User: The target is a multisensor hybrid histidine kinase from Cyanobacteriota.

Target sequence: MQTKRILIIDDEETIQTVVQFGIKMAAGWEVFTASSGFEGIQAAQTAKPDAILLDVMMPDMDGIATFKELQSHSETEQIPVILLTAKAQTAEKRQFNDLGVSGVITKPFNSLDLPEQISRILHW

Starting antibody Fv: VH: QVQLVQSGAEVKKPGSSVKVSCKASGGFFTDSNIHWVRQAPGQGLEYLGYILVLIEEANYNEKFKGRVTITADKSTSTAYMELSSLRSEDTAVYYCARSVSSLSSPYFAYWGQGTMVTVSS VL: DVVMTQSPLSLPVTLGQPASISCRSSQSLQTSNGINLLYWFQQRPGQSPRRLIYKASNRDSGVPDRFSGSGSGTDFTLKISRVEAEDVGVYYCMQARKSPITFGQGTKLEIK

This is the structural model for those sequences.
């Protein structure tokens, strides 16, 4: 089984820790962290992850702005992005489809379920 | 050019609710974050929360959780802040402010004119 | 929450003289790529706040060059090289590094 490389972009360190622990325990995947949109863009370019989990509600550079910037760089535009959002009903609709994200995971989530959810969204 | 125009002053009784509007013009409302900040008379600035307009997701300062609701109407380019269970301590000028997400465009370049909310018995 | 502490809280200044305002944060506002998410605002009497400085040291468009910002990490300074009558008001620092956004207490600048 190929180990997957996941980048989590979230300004809350507790969430970063929970996601790292849950993904490692459930699937043994490698997890990189970034605590801001700016840091996340740099981390995506350096680590070249297989997928990005991107929190929407971040100070300064929010997740939508971060996603658009990731799409503007040829080296990161192909990396699938899954948004983390509390807005489940809005996530079903045109706004997310028009953005071009690979999928959405609703908060709160169980971090032990993340590898299965990521695999389902990305068809792994 | 971006302008944020807020609704007029309100006088309210304790225990009631107030809903303040913030209409944006001359800009990209849907791609904005609209923030709400208040200022009690003679006091400093206090942050309430914001809404990411594109997906209509709001985030609140924990201090006000349960009493504040922030919404947006894309069709009228208008954001709203509703504060419930009003107390005399909620007497303040309420401001909306817009952040434009980019590497070069920082927070709160644009502010509304403010809305005075007076809570008195 | 990140606590923002301004000093002084009251700043009487003679016209044409310099002014300096300090802002300290309880946590570093610097990102891993060296950007300080610290902002300065001016609020003239009876007006909405106006942004002066973004990301610690960048002067906003239309802000006079007598205003400058400096500092990094937890310690930041706003300087006015020569105070003019129109500079009367309250100055706030603000951090956007951690949720929720928090402001300093404000520094009231007055002409002596």
């Amino acid at each position: 089984m190929q180990t997957k490389r996941i980048l989590i972009i979230d300004d809350e360190e507790t969430i970063q820790t929970v996601v790292q622990f849950g993904i490692k325990m459930a699937a043994g995947w490698e997890v990189f962290t970034a605590s801001s949109g700016f840091e996340g863009i740099q981390a995506a370019q350096t680590a070249k992850p297989d997928a990005i989990l991107l929190d929407v509600m971040m100070p300064d550079m929010d997740g939508i702005a971060t996603f658009k910037e990731l799409q503007s760089h040829s080296e990161t535009e192909q990396i699938p992005v899954i948004l983390l959002t509390a807005k489940a009903q809005t996530a079903e609709k045109r706004q997310f489809n028009d953005l071009g994200v690979s999928g959405v995971i609703t908060k709160p989530f169980n971090s032990l379920d993340l590898p299965e959810q990521i695999s389902r969204i990305l068809h792994w | 050019q971006v302008q944020l125009v807020q609704s007029g002053a309100e006088v309210k009784k304790p225990g009631s609710s107030v809903k303040v509007s913030c209409k944006a013009s001359g800009g990209f409302f849907t791609d904005s974050n609209i923030h709400w900040v208040r200022q009690a008379p003679g006091q400093g600035l206090e942050y309430l929360g914001y809404i990411l307009v594109l997906i209509e997701e709001a985030n609140y300062n924990e201090k006000f959780k349960g009493r504040v609701t922030i919404t947006a109407d894309k069709s009228t380019s208008t954001a709203y802040m509703e504060l419930s269970s009003l107390r005399s301590e909620d007497t303040a000028v309420y401001y909306c402010a817009r952040s434009v997400s980019s590497l070069s465009s920082p927070y709160f370049a644009y502010w509304g004119q403010g809305t005075m909310v007076t809570v008195s018995s | 929450d990140v606590v923002m502490t301004q000093s002084p809280l009251s700043l009487p200044v003679t016209l044409g003289q310099p002014a300096s305002i300090s802002c300290r944060s309880s946590q570093s506002l610097q990102t891993s790529n060296g950007i300080n998410l610290l902002y300065w605002f001016q609020q003239r009497p009876g007006q909405s706040p106006r942004r002066l400085i973004y990301k610690a040291s960048n002067r906003d468009s239309g802000v006079p060059d007598r205003f400058s910002g400096s500092g990094s990490g937890t310690d930041f300074t706003l300087k006015i090289s020569r105070v003019e009558a129109e500079d009367v008001g309250v100055y706030y620092c603000m951090q956007a590094r951690k949720s929720p956004i928090t402001f300093g207490q404000g520094t009231k600048l007055e002409i002596k």

Reply: All structures and shifts in binding here come from computation, not experiment.

User: The first round is H:Tyr50Ile/H:Glu57Ile/L:Arg97His, numbering each chain sequentially, with H: for heavy, L: for light and target residues unprefixed. What happens?

Reply: H:Tyr50 rests on Met57, and L:Arg97 grazes Ser35 and Pro59. H:Glu57 touches Met57 and Lys87 and hydrogen-bonds to Thr85 and the Ala86 backbone. The variant ranks lower, so the starting design remains the template. No reliable pose emerges. Isoleucine cannot make the glutamate's hydrogen bonds, but any of the changes could be responsible.

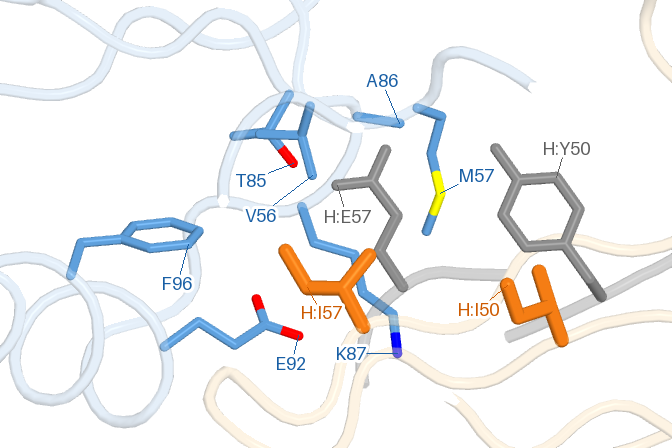
H:Glu57Ile and H:Tyr50Ile near Met57, Thr85 and Ala86, with old side chains gray, new ones orange and target residues blue. Dashes in these pictures mark polar contacts in a single prediction; only those that persist from model to model count as bonds in the text.

User: What about H:Leu52Trp?

Reply: The leucine, in CDR-H2, lies against Met57 and Asp62. Tryptophan gives a poorer predicted binder. Its placement is uncertain, but the ring may be too bulky here.

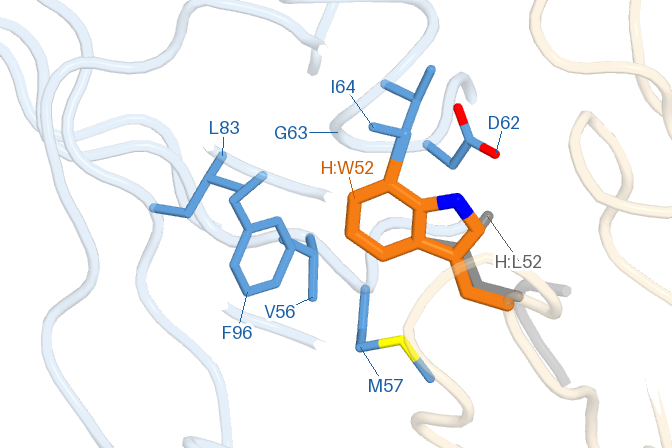
H:Leu52Trp beside the target's Val56, Met57, Asp62 and Ile64.

User: And H:Ser101Tyr?

Reply: This CDR-H3 serine hydrogen-bonds to Asp62. The change underperforms in silico. There is no dependable structure, though tyrosine probably carries its hydroxyl too far out to preserve that bond.

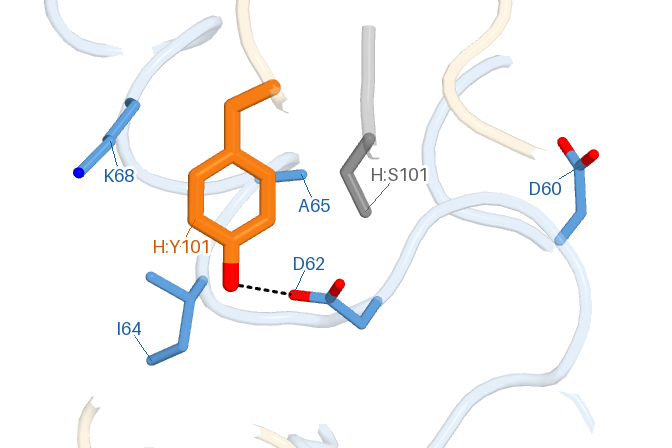
H:Ser101Tyr near the target's Asp62, Ile64 and Lys68.

User: How does H:Leu103Pro fare?

Reply: The leucine, also in CDR-H3, contacts Phe38, Met61 and Glu69. The proline design ranks higher and becomes the template. It keeps Met61 and Glu69 but gives up Phe38, so the benefit may come from a stiffer loop.

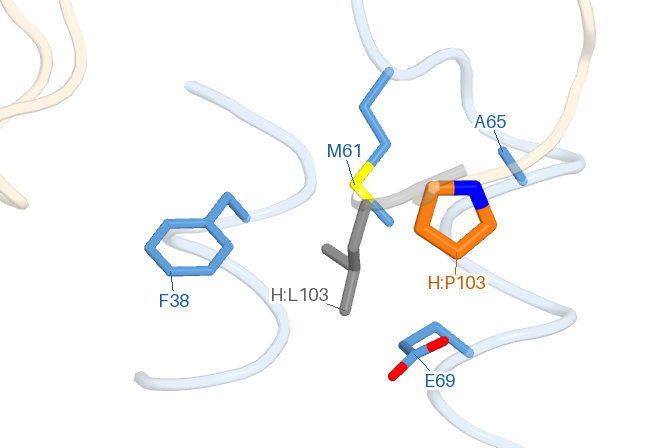
H:Leu103Pro with the target's Phe38, Met61 and Glu69.

User: What does H:Leu52Lys do?

Reply: In this template, the leucine touches Met57, Asp62 and Ile64. Lysine ranks far lower. No trustworthy pose is available, but burying a charge beside Met57 and Ile64 is plausibly costly, even with Asp62 nearby.

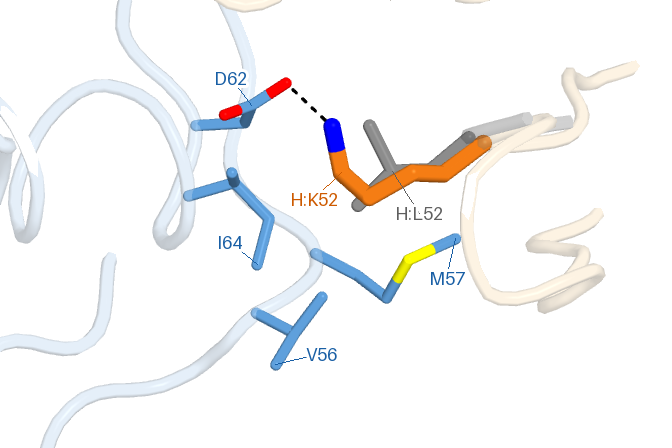
H:Leu52Lys among the target's Met57, Asp62 and Ile64.

User: And H:Tyr107Pro/L:Leu29Val/L:Ile101Thr together?

Reply: H:Tyr107, in CDR-H3, leans on Asp60 and hydrogen-bonds to its backbone, while neither light-chain residue has a lasting target contact. The combination is a better predicted binder and is carried forward. H:Pro107 still meets Asp60, without the bond, and L:Thr101 brushes Pro59. Elsewhere, H:Pro103 gains Ala65, L:Arg97 bonds to the Ser35 backbone, and H:Leu52 loses Ile64. The loops may settle more favorably, though no single change can be credited.

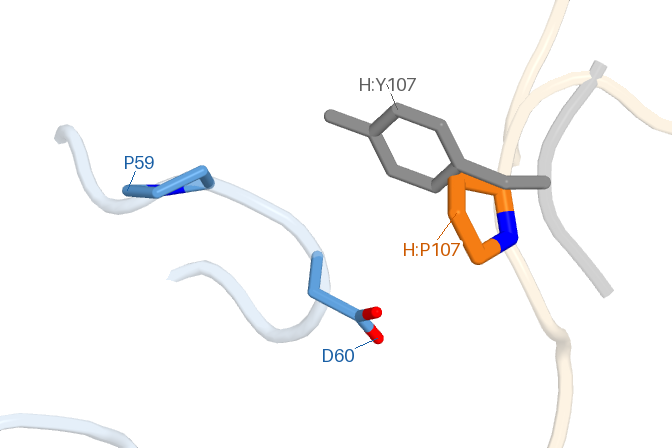
H:Tyr107Pro beside the target's Pro59 and Asp60.

User: What happens with L:Asn33Lys?

Reply: This CDR-L1 asparagine touches Glu39 and hydrogen-bonds to Gln42 and the Phe38 backbone. Replacing it lowers the ranking. Lysine only skims Gln42, and although H:Leu52 gains Asp62, H:Pro107 leaves Asp60 and both L:Leu37 and L:Lys55 leave Phe38. The short amide's bonds seem more useful than a positive charge near Glu39.

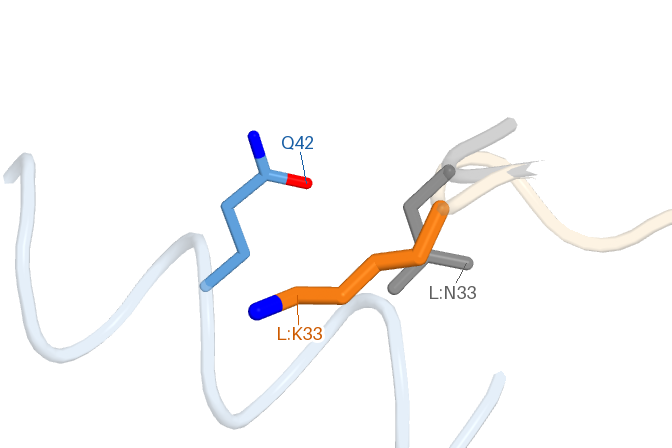
L:Asn33Lys near the target's Gln42, with the old binder overlaid on the new pose.

User: How about H:Ala109Asp?

Reply: This CDR-H3 alanine has no persistent contact with the target. Aspartate outperforms it in silico and joins the template. It makes no stable contact either, although H:Leu52 regains Ile64. The contacts offer no direct explanation.

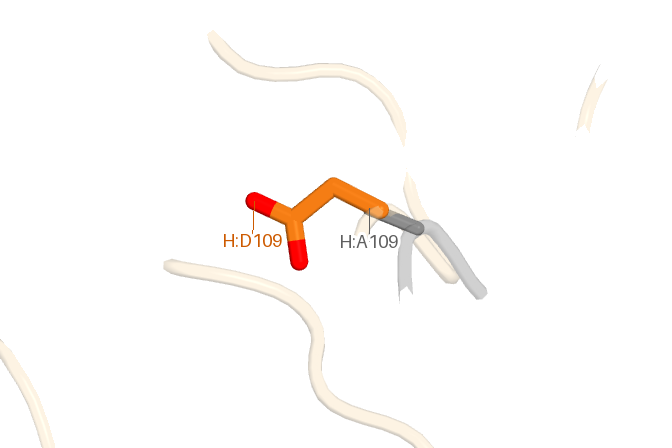
H:Ala109Asp, with no target residue close enough to draw.

User: What comes of H:Leu52Ile?

Reply: The leucine now sits against Val56, Met57 and Ile64. Isoleucine makes a poorer predicted binder. It trades Ile64 for Asp62, while H:Leu54 loses Ile64 and H:Pro103 loses Ala65. Branching nearer the backbone may disturb the packing, outweighing a new bond from the H:Glu56 backbone to Lys87.

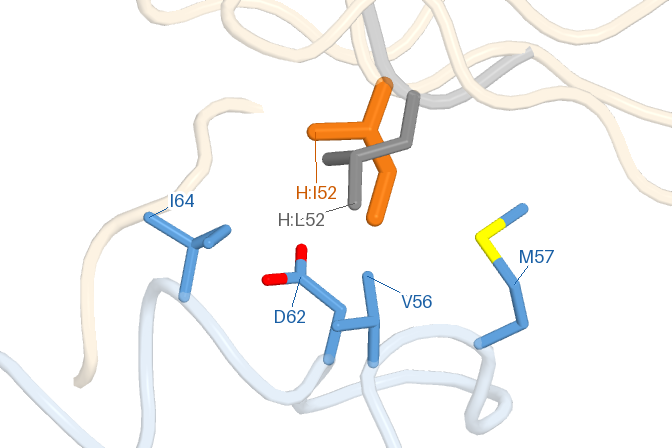
H:Leu52Ile among the target's Val56, Met57, Asp62 and Ile64.

User: And L:Ile35Gln?

Reply: This CDR-L1 isoleucine lies on Phe38. With glutamine, the design ranks much lower. The Phe38 contact survives, but L:Asn33 loses both Glu39 and its bond to the Phe38 backbone, and H:Pro103 loses Ala65. A polar amide probably suits the aromatic ring less well and unsettles its neighbors.

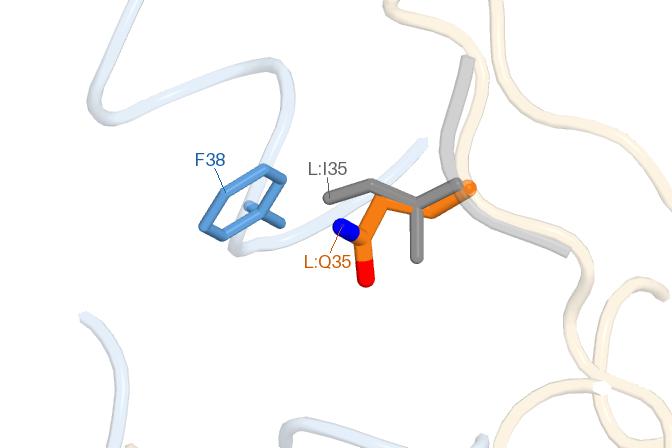
L:Ile35Gln beside the target's Phe38.

User: How does H:Leu52Met compare?

Reply: The template's leucine contacts Val56, Met57 and Ile64. Methionine underperforms in silico. It retains those partners and adds Asp62, so contacts alone do not explain the result. Its more flexible chain may cost more to hold in place.

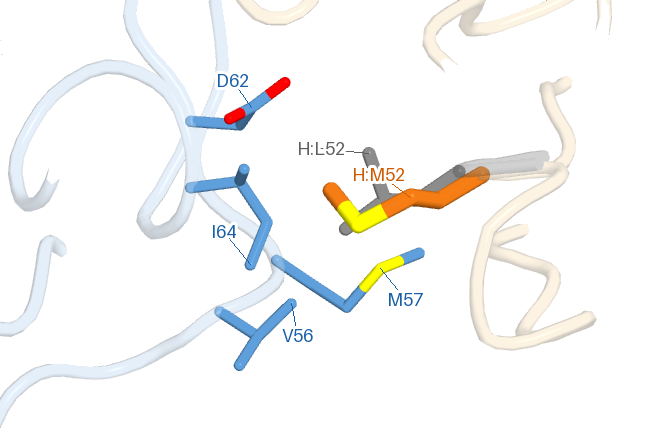
H:Leu52Met with the target's Val56, Met57, Asp62 and Ile64.

User: What about H:Ser102Gly/H:Pro103Val/L:Val29Leu?

Reply: H:Ser102 grazes Ala65, H:Pro103 rests on Ala65 and Glu69, and L:Val29 has no regular target partner. This is a far poorer predicted binder. Glycine still grazes Ala65, H:Val103 keeps only Glu69, and L:Leu29 remains unengaged. The H:Ser101 backbone bond to Lys68 disappears, as do some CDR-L1 contacts with Glu39, though H:Leu52 gains Asp62 and the L:Ser99 backbone bonds to Asp11. Adding glycine while removing proline may loosen CDR-H3, but the changes cannot be separated.

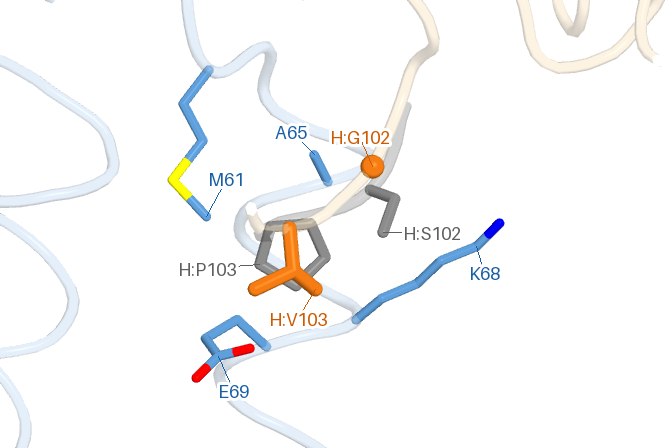
H:Ser102Gly and H:Pro103Val near the target's Ala65, Lys68 and Glu69.

User: And a round with H:Ser32Leu/H:Leu52Ile/H:Ser104Lys?

Reply: Only H:Leu52 consistently touches the target, at Val56, Met57 and Ile64. The variant ranks about level, and the template stays. Isoleucine again swaps Ile64 for Asp62, while the new CDR-H1 and CDR-H3 residues find no firm partner. H:Asn59 gains Met57, but packing is lost between H:Leu54 and Ile64, L:Asn33 and Glu39, and L:Tyr39 and Asp60. Since isoleucine alone ranks lower, its companions may compensate indirectly.

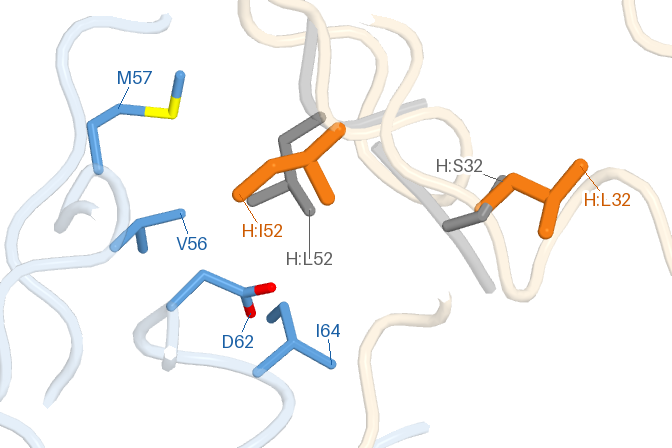
H:Leu52Ile and H:Ser32Leu with the target's Val56, Met57, Asp62 and Ile64.

User: What does H:Leu52Ile/H:Ser105Gly/H:Pro106Thr give?

Reply: H:Leu52 has the same hydrophobic partners, and neither CDR-H3 residue holds on to the target. The design ranks lower. Isoleucine shifts as before, glycine brushes Asp60, and threonine stays unengaged. CDR-H2 gains contacts with Met57, Ile64 and Lys87, but H:Leu54, H:Glu57 and L:Tyr39 lose packing against Ile64, Ala86 and Asp60, respectively. The isoleucine penalty may simply persist, with the other changes' share unknown.

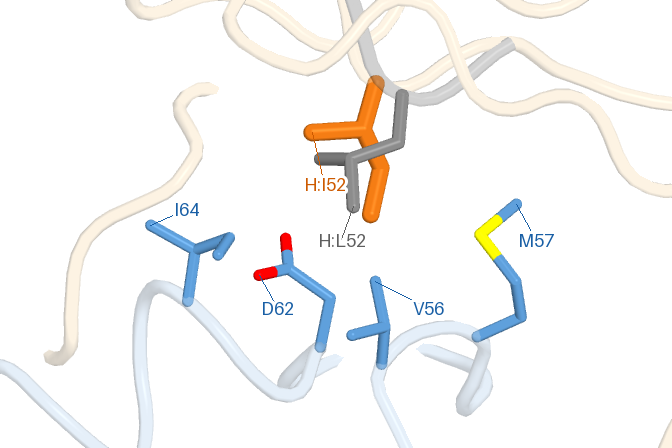
H:Leu52Ile beside the target's Val56, Met57, Asp62 and Ile64.

User: Which design is best overall, and what does this target want?

Reply: The best carries H:Leu103Pro/H:Tyr107Pro/H:Ala109Asp/L:Leu29Val/L:Ile101Thr. It ranks far higher than the start, with moderate confidence in its modelled interface.

Final sequence: VH: QVQLVQSGAEVKKPGSSVKVSCKASGGFFTDSNIHWVRQAPGQGLEYLGYILVLIEEANYNEKFKGRVTITADKSTSTAYMELSSLRSEDTAVYYCARSVSSPSSPPFDYWGQGTMVTVSS VL: DVVMTQSPLSLPVTLGQPASISCRSSQSVQTSNGINLLYWFQQRPGQSPRRLIYKASNRDSGVPDRFSGSGSGTDFTLKISRVEAEDVGVYYCMQARKSPTTFGQGTKLEIK

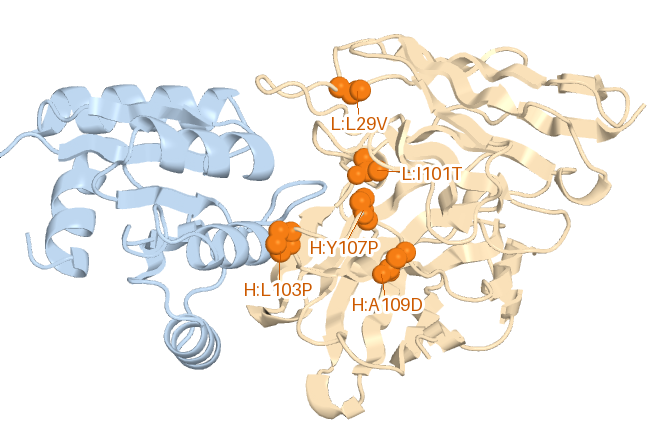
The final complex, with the target pale blue, the binder pale orange and side chains that differ from the start as orange spheres.

The predictions favor hydrophobic cover in two places. H:Tyr50, H:Leu52, H:Leu54 and H:Ile55 cover the patch around Val56, Met57 and Ile64, with H:Leu52 preferred over tryptophan, lysine, isoleucine and methionine. L:Ile35 and L:Leu37 cover Phe38.

Around these, the models place hydrogen-bonding side chains: H:Asn33 and a small H:Ser101 at Asp62, H:Glu57 at Thr85, L:Tyr39 at Asp60, and L:Asn33 at Gln42. Basic L:Arg97 and L:Lys98 form salt bridges with Glu39 and Glu13.

In CDR-H3, the predictions favor H:Pro103 and H:Asp109, with H:Pro107 supported only in combination. They argue against bulk at H:101, lysine at L:33 and probably a looser CDR-H3, and strongly against lysine at H:52 or glutamine at L:35, where the binder meets the hydrophobic patches.